The target is a bacterial head decoration protein.

Target sequence: MAFLDDAVLDSGLSALTGISSPVLHICSAEPTSRSEALSLSLGNKTGITIGSPGDRTGGGRKVTISAITDGEVTATDEATSWAIIDDSKLWAANDLSAPQNVTDGNTFTLPAFDIGIPDPA

The binder is a nanobody, with this starting sequence: QLQLQESGPGLVKPSETLSLTCTVSGGSSSIRYAYWGWIRQPPGKGLEWIGHIIDSETTTYNPSLENRVTISVDTSKNQFSLKLSSVTAADTAVYYCARVRSSSSGELYFDVRGQGTLVTVSS

Structure prediction before any mutation:
Amino acid sequence: MAFLDDAVLDSGLSALTGISSPVLHICSAEPTSRSEALSLSLGNKTGITIGSPGDRTGGGRKVTISAITDGEVTATDEATSWAIIDDSKLWAANDLSAPQNVTDGNTFTLPAFDIGIPDPA
Amino acid sequence: QLQLQESGPGLVKPSETLSLTCTVSGGSSSIRYAYWGWIRQPPGKGLEWIGHIIDSETTTYNPSLENRVTISVDTSKNQFSLKLSSVTAADTAVYYCARVRSSSSGELYFDVRGQGTLVTVSS
Repeated sequence: MAFLDDAVLDSGLSALTGISSPVLHICSAEPTSRSEALSLSLGNKTGITIGSPGDRTGGGRKVTISAITDGEVTATDEATSWAIIDDSKLWAANDLSAPQNVTDGNTFTLPAFDIGIPDPA
Repeated sequence: QLQLQESGPGLVKPSETLSLTCTVSGGSSSIRYAYWGWIRQPPGKGLEWIGHIIDSETTTYNPSLENRVTISVDTSKNQFSLKLSSVTAADTAVYYCARVRSSSSGELYFDVRGQGTLVTVSS
């Protein structure tokens, strides 16, 4: 069984906690670049909170994105994905646990969720 | 609701610069986190993509126009603009500003656009 100390995994996760102005976007499809995150965006929340690294259920380490209760919806469609960006890059993206229909002019909510690095296989 | 409005002169002389402004209201408070573009429709012809700007900085232009076109954003006024230099009669068209989005298959499209403004290039 392979071994990596928590400090190695946490160094990777610290790149996320170190983002100076993180913005979360909800998107109609999973983006693979920052420009895609913007063109697929249905809404955003600036100034999201990314918690410090902690133990991941099932092994490895993770950070937790705090719940969003007041995200701004900017286009009407079905949100299927989320993306975290800053001024220069796409840091992370994945599918939402459940798609949600959003309407321009409304708000969106997301429960807290984790971004993890599993232990090595 | 997002609303876009074109403004600028309706008449431009040949060889001069066409300059239009699009005012963005009613939608997202940050023009910076969106994708904006310009299109035009010459009389009796179809729509022609001019270019677009993302994140207030990165521009992509129609290759046939790229040496004459500049698109920029003024985030403090929630506006973006089009400048097209060295115009000729061929540049007479209805000009529209728009928000650009992509489909899930990656094709770009304009999901919201302004009413359009006619710009005539004439002596």

The site centres on the target's helical stretch from Arg34 to Leu40. Around it lie strand residues such as Val23, His25, Asn44 and Thr46, and several acidic side chains, including Asp77, Glu78 and Asp87. Numbering runs sequentially along each chain and follows no antibody scheme. Every structure and binding outcome here is computed, not measured.

At the start, the nanobody's Tyr33 and Tyr35 in CDR1 and Ile54 in CDR2 rest against the helical stretch. Its Arg32 and Asp55 form salt bridges with target Asp87 and Arg34, respectively, while Arg99, Arg101 and Ser102 in CDR3 hydrogen-bond to the target's main chain. Each trial makes substitutions in the parent, the best nanobody so far.

The first trial takes Ile54 to Tyr, and the predicted outcome is a loss of affinity. The isoleucine lies against target Ser35 and Leu38. The variant cannot be placed reliably, so its contacts offer no explanation.

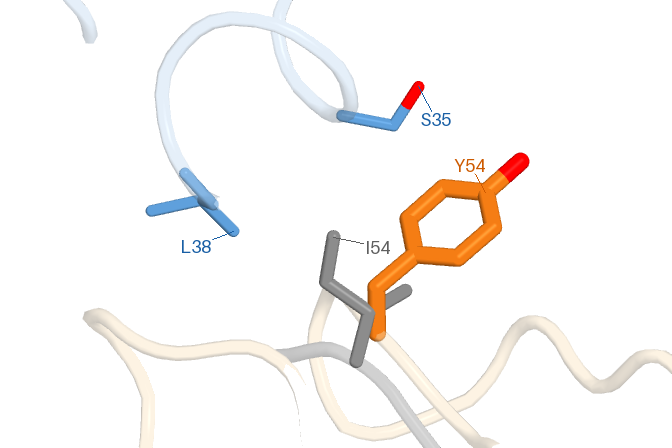
Ile54 to Tyr beside target Ser35 and Leu38, with the old side chain gray, the new one orange and target residues blue. In every panel, a dashed line is a polar contact in that particular model; the text counts only contacts that most of the models share.

With Tyr33 to His, predicted binding to the target is worse. Tyrosine covers target His25 and Leu38, and the variant's binding mode is uncertain. A more polar ring may be a poor partner for this partly hydrophobic patch.

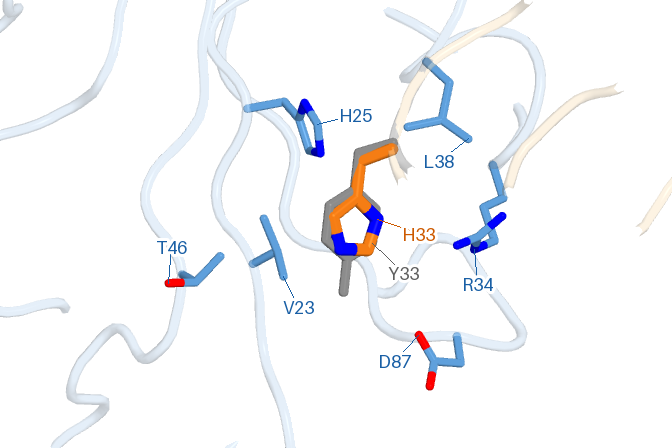
Tyr33 to His near target Val23, His25, Leu38 and Thr46.

The model says that combining Ile54 to Leu, Asp55 to Phe and Arg99 to His weakens the interface. No dependable complex emerges. Phenylalanine cannot keep the salt bridge to target Arg34, and histidine may not reach the backbone of target Thr74 as arginine does, but the three effects cannot be separated.

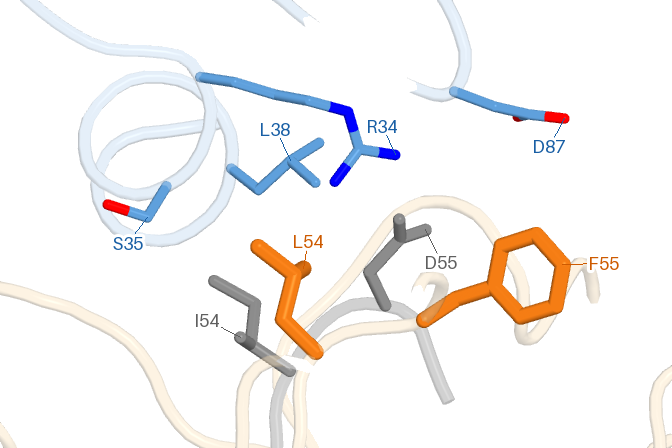
Ile54 to Leu and Asp55 to Phe with target Arg34, Ser35, Leu38 and Asp87.

After Arg101 to Asn, computed binding is worse than the parent's. The arginine hydrogen-bonds to the backbone of target Leu40 and Ser41. The variant's position is unresolved, though asparagine is plausibly too short to do the same.

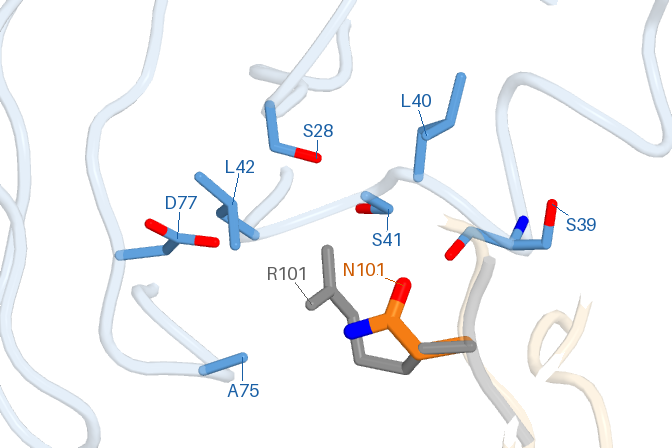
Arg101 to Asn, overlaid on the parent's pose, near target Leu40, Ser41 and Ala75.

For Glu57 to Arg in CDR2, with Ser104 to Arg and Gly106 to Arg in CDR3, the prediction is a gain of affinity. Of the old residues, only Ser104 even brushes the target, at Ala29. Now Arg57 bonds to the backbone of target Asp87. Arg104 forms salt bridges with target Asp77 and Glu78 and bonds to the backbone of target Ser28 and Glu78. Arg106 pairs with target Glu36, bonds to the backbone of target Glu30 and lies against target Leu40.

The nanobody's own Ser28 loses contact with target Thr74. Long cationic side chains appear to suit this acidic surface, though no single arginine can take the credit. All three carry forward.

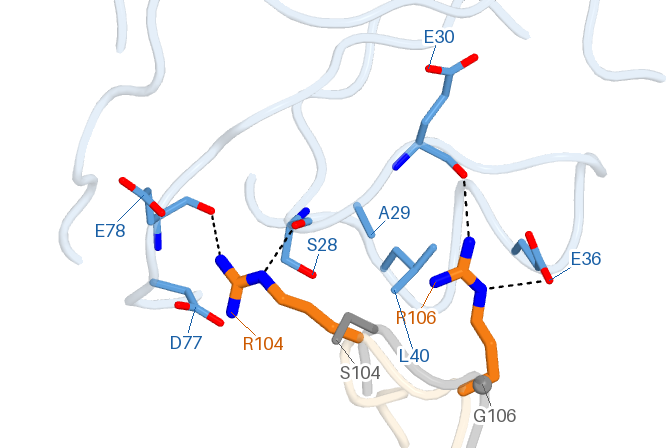
Ser104 to Arg and Gly106 to Arg among target Ser28, Glu30, Glu36, Leu40, Asp77 and Glu78.

With Tyr33 to Leu, modelled binding is better. In this parent the tyrosine contacts target Val23, Leu38 and Thr46, whereas leucine settles against target Val23 and His25. Given the histidine result, a compact nonpolar group seems to matter more than simply shrinking the side chain. Leu33 is kept.

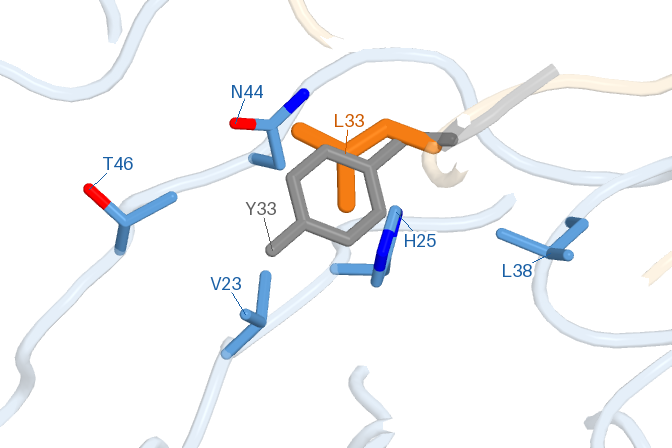
Tyr33 to Leu facing target Val23, His25, Leu38, Asn44 and Thr46.

According to the model, Arg101 to Ser, Ser102 to Phe and Asp111 to Phe together weaken the interface greatly. In the parent, Arg101 holds the backbone of target Leu40 and Ser41 and rests on target Ala75, Ser102 bonds to target Ser39, and Asp111 in CDR3 has no stable partner. The variant has no trustworthy placement. Losing the arginine and crowding position 102 are both plausible causes.

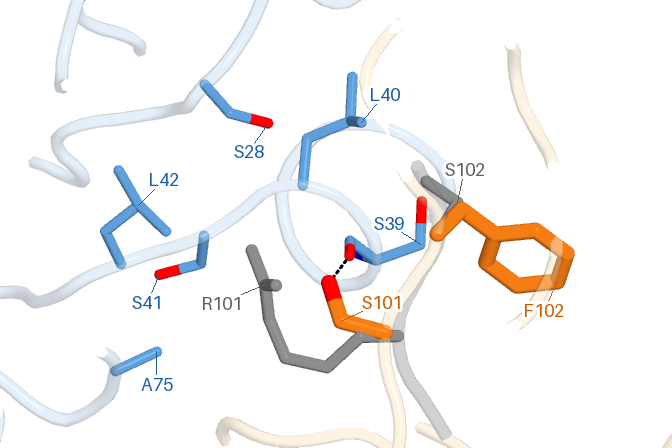
Arg101 to Ser and Ser102 to Phe near target Ser39, Leu40, Ser41 and Ala75.

Predicted binding after Tyr35 to Ala is about on par with the parent's. The ring's contact with target Ser39 disappears, while nanobody Ser102 gives up a hydrogen bond to that serine and gains contact with target Leu40. The tyrosine looks dispensable here, but the parent stays unchanged.

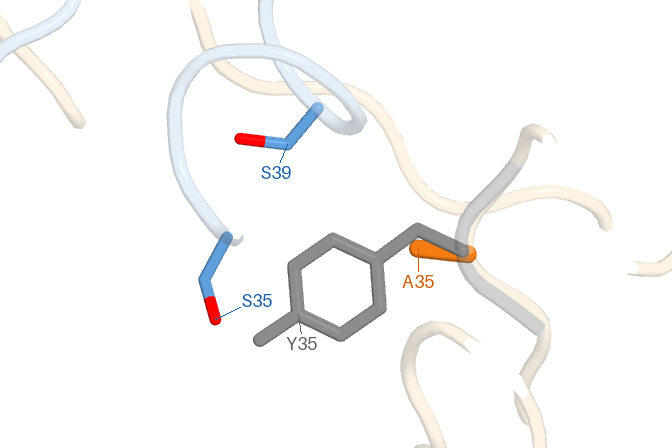
Tyr35 to Ala beside target Ser35 and Ser39.

The next trial combines Leu33 to Tyr, Arg104 to Ser and Glu107 to Ala, and the predicted result is lower affinity. Tyr33 adds target Leu38 and Thr46 to leucine's contacts, so touching more residues is no guarantee of improvement. Ser104 only grazes target Ala29, surrendering the arginine's backbone bonds and its salt bridge to target Asp77. Position 107 in CDR3 stays disengaged, and a backbone hydrogen bond to target Glu72 passes from nanobody Ser28 to Ser29. Either reversion could contribute to the loss.

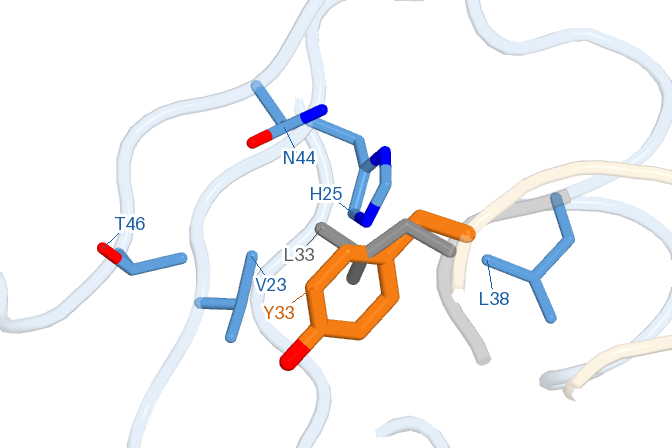
Leu33 to Tyr with target Val23, His25, Leu38, Asn44 and Thr46.

With Ile54 to Tyr, Thr60 to Glu and Ser102 to Ala, binding is expected to be better. Ala102 keeps the main-chain hydrogen bond to target Ser39 and nestles against that residue and target Leu40, a reasonable setting for a methyl group. Tyr54 contacts target Ser35, and Glu60 in CDR2 finds no lasting partner. Nanobody Tyr35 also gains a bond to the backbone of target Ser35 and contact with target Leu38. Since Tyr54 alone was unfavorable earlier, either its companions or the changed background probably account for the difference. All three enter the parent.

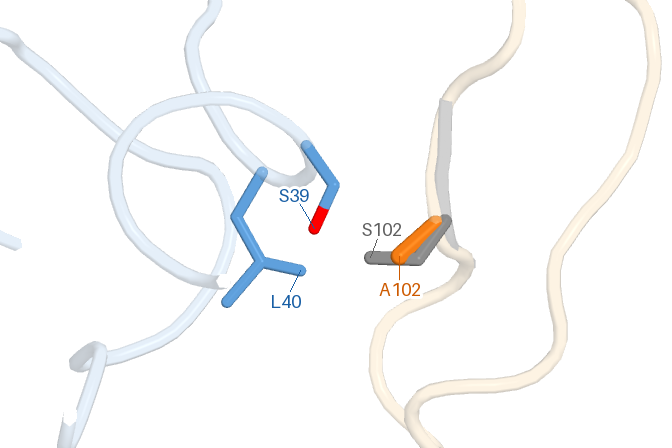
Ser102 to Ala next to target Ser39 and Leu40.

Tried on this new parent, Tyr35 to Ala strengthens the modelled interface. The tyrosine contacts target Ser35, Leu38 and Ser39, while alanine scarcely reaches Leu38. However, nanobody Leu33 gains packing against target Val23, Asn44 and Thr46, suggesting that removing the ring lets CDR1 seat better on the strands. A substitution that was neutral in one background helps in another, and Ala35 is retained.

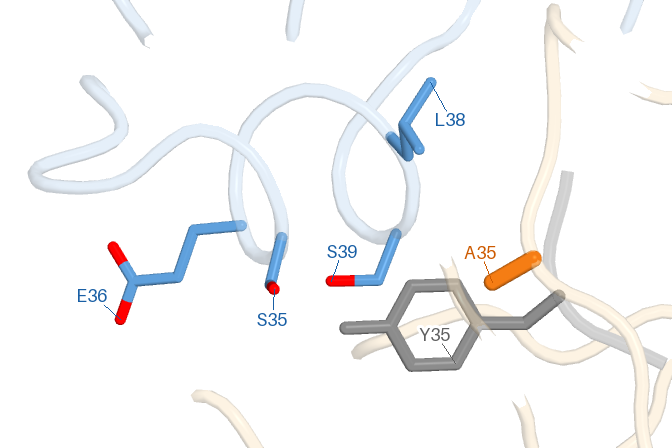
Tyr35 to Ala alongside target Ser35, Glu36, Leu38 and Ser39.

After Asp55 to Leu, predicted binding falls below the parent's. Aspartate pairs with target Arg34, whereas leucine makes only glancing contact with target Arg34 and Asp87. This single substitution points to the salt bridge as worth keeping.

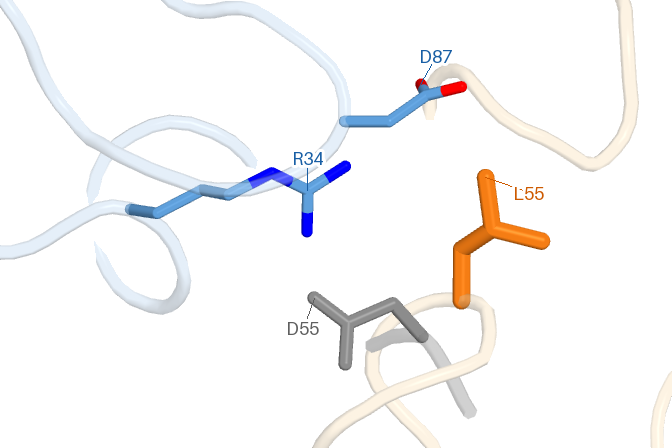
Asp55 to Leu near target Arg34 and Asp87.

For Arg99 to Gln, Arg101 to Ile and Arg106 to Ser, the predicted outcome is a large loss of affinity. These arginines supply bonds to the target backbone at Thr74, Leu40, Ser41 and Glu30, plus the salt bridge to target Glu36. Without them no convincing complex appears, consistent with their anchoring CDR3 as a group.

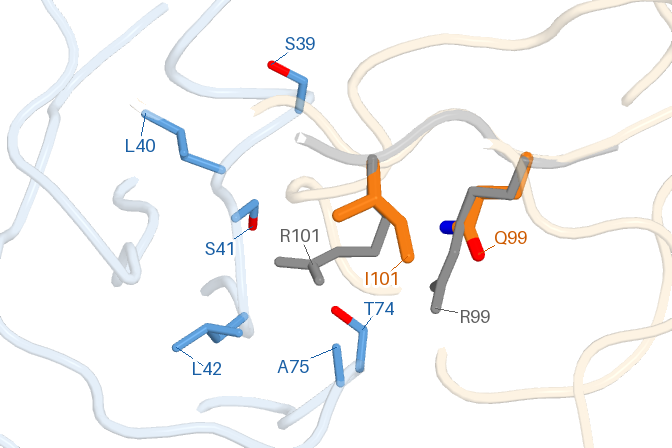
Arg101 to Ile and Arg99 to Gln, overlaid on the parent's pose, near target Leu40, Ser41, Thr74 and Ala75.

With Arg104 to Lys, computed binding is essentially unaffected. Lysine still lies against target Ser28, loses the hydrogen bond to its backbone, and pairs with target Glu78 in place of Asp77. Either long positive side chain seems to serve near these acids. The parent keeps arginine.

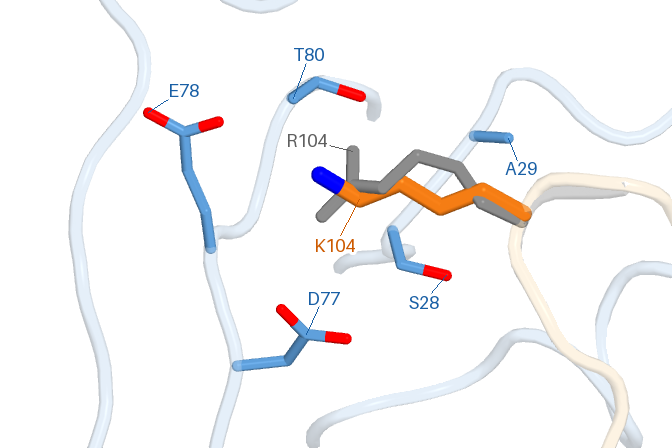
Arg104 to Lys with target Ser28, Asp77 and Glu78.

The model says Phe110 to Tyr, in CDR3, strengthens the interface. Neither ring touches the target consistently, so the contacts do not explain the gain. Tyr110 carries forward.

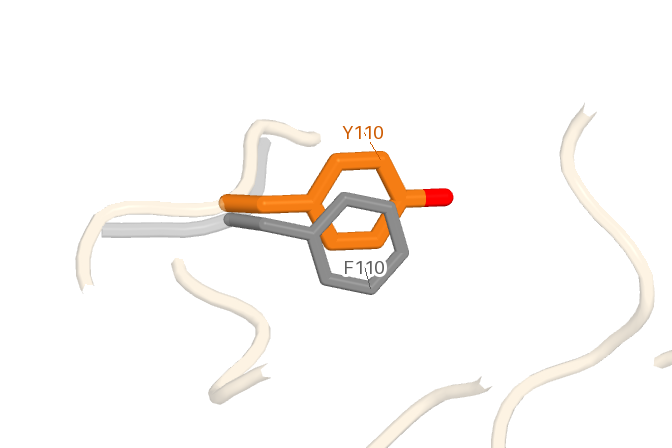
Phe110 to Tyr, with no target residue close enough to be drawn.

After Ala35 to Phe, Tyr54 to Val and Arg101 to Ala, predicted binding is far worse than the parent's. Phe35 reaches target Ser39, and Val54 keeps target Leu38 but loses target Ser35. Ala101 merely skims target Ser39, with none of the arginine's backbone bonds. Meanwhile nanobody Leu33 leaves target Asn44, and nanobody Asp55 comes close to the like charge of target Asp87. Removing Arg101 is a likely contributor, though this trial does not isolate it.

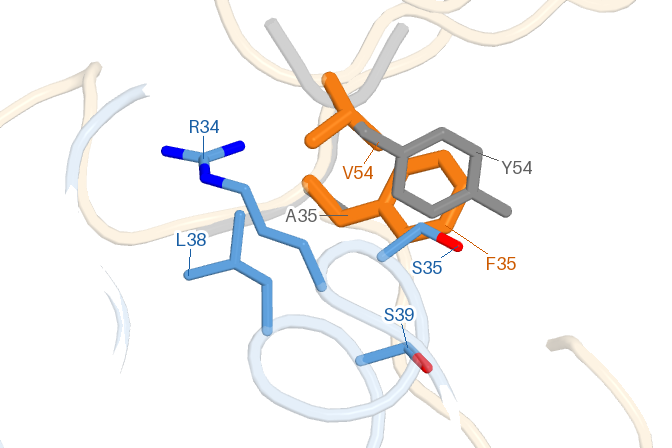
Tyr54 to Val and Ala35 to Phe beside target Arg34, Ser35, Leu38 and Ser39.

The best design overall is therefore the parent that gained Tyr110. It also carries Leu33, Ala35, Tyr54, Arg57, Glu60, Ala102, Arg104 and Arg106. Its interface is modelled with confidence, and it is predicted to bind far better than the starting nanobody.

Final sequence: QLQLQESGPGLVKPSETLSLTCTVSGGSSSIRLAAWGWIRQPPGKGLEWIGHIYDSRTTEYNPSLENRVTISVDTSKNQFSLKLSSVTAADTAVYYCARVRASRSRELYYDVRGQGTLVTVSS

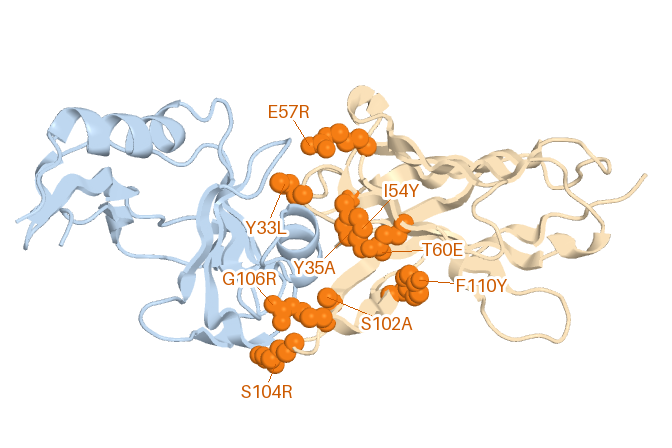
The final complex, with the target pale blue, the nanobody pale orange and side chains that differ from the start as orange spheres.

For this target, the predictions favor a CDR3 with long, positive side chains that reach exposed backbone and acidic residues. Nanobody Arg101 has the strongest case, since every variant lacking it fares worse. Arg99 and Arg106 make similar backbone bonds, though they are only tested in combinations, and position 104 accepts arginine or lysine near target Asp77 and Glu78. A small residue at nanobody position 102 is compatible with the main-chain bond to target Ser39.

In the other loops, the predictions favor an acid at position 55 facing target Arg34, leucine at 33 against the strands and, once the other substitutions are in place, alanine at 35. Tyr54 covers target Ser35 and Leu38 without being shown to help by itself, Arg32 keeps an untested salt bridge to target Asp87, and Tyr110 is favored for reasons that remain unclear. The changes to avoid are shortening Arg101, stripping positive charge from CDR3, putting histidine at 33, and trading Asp55 for a hydrophobic residue.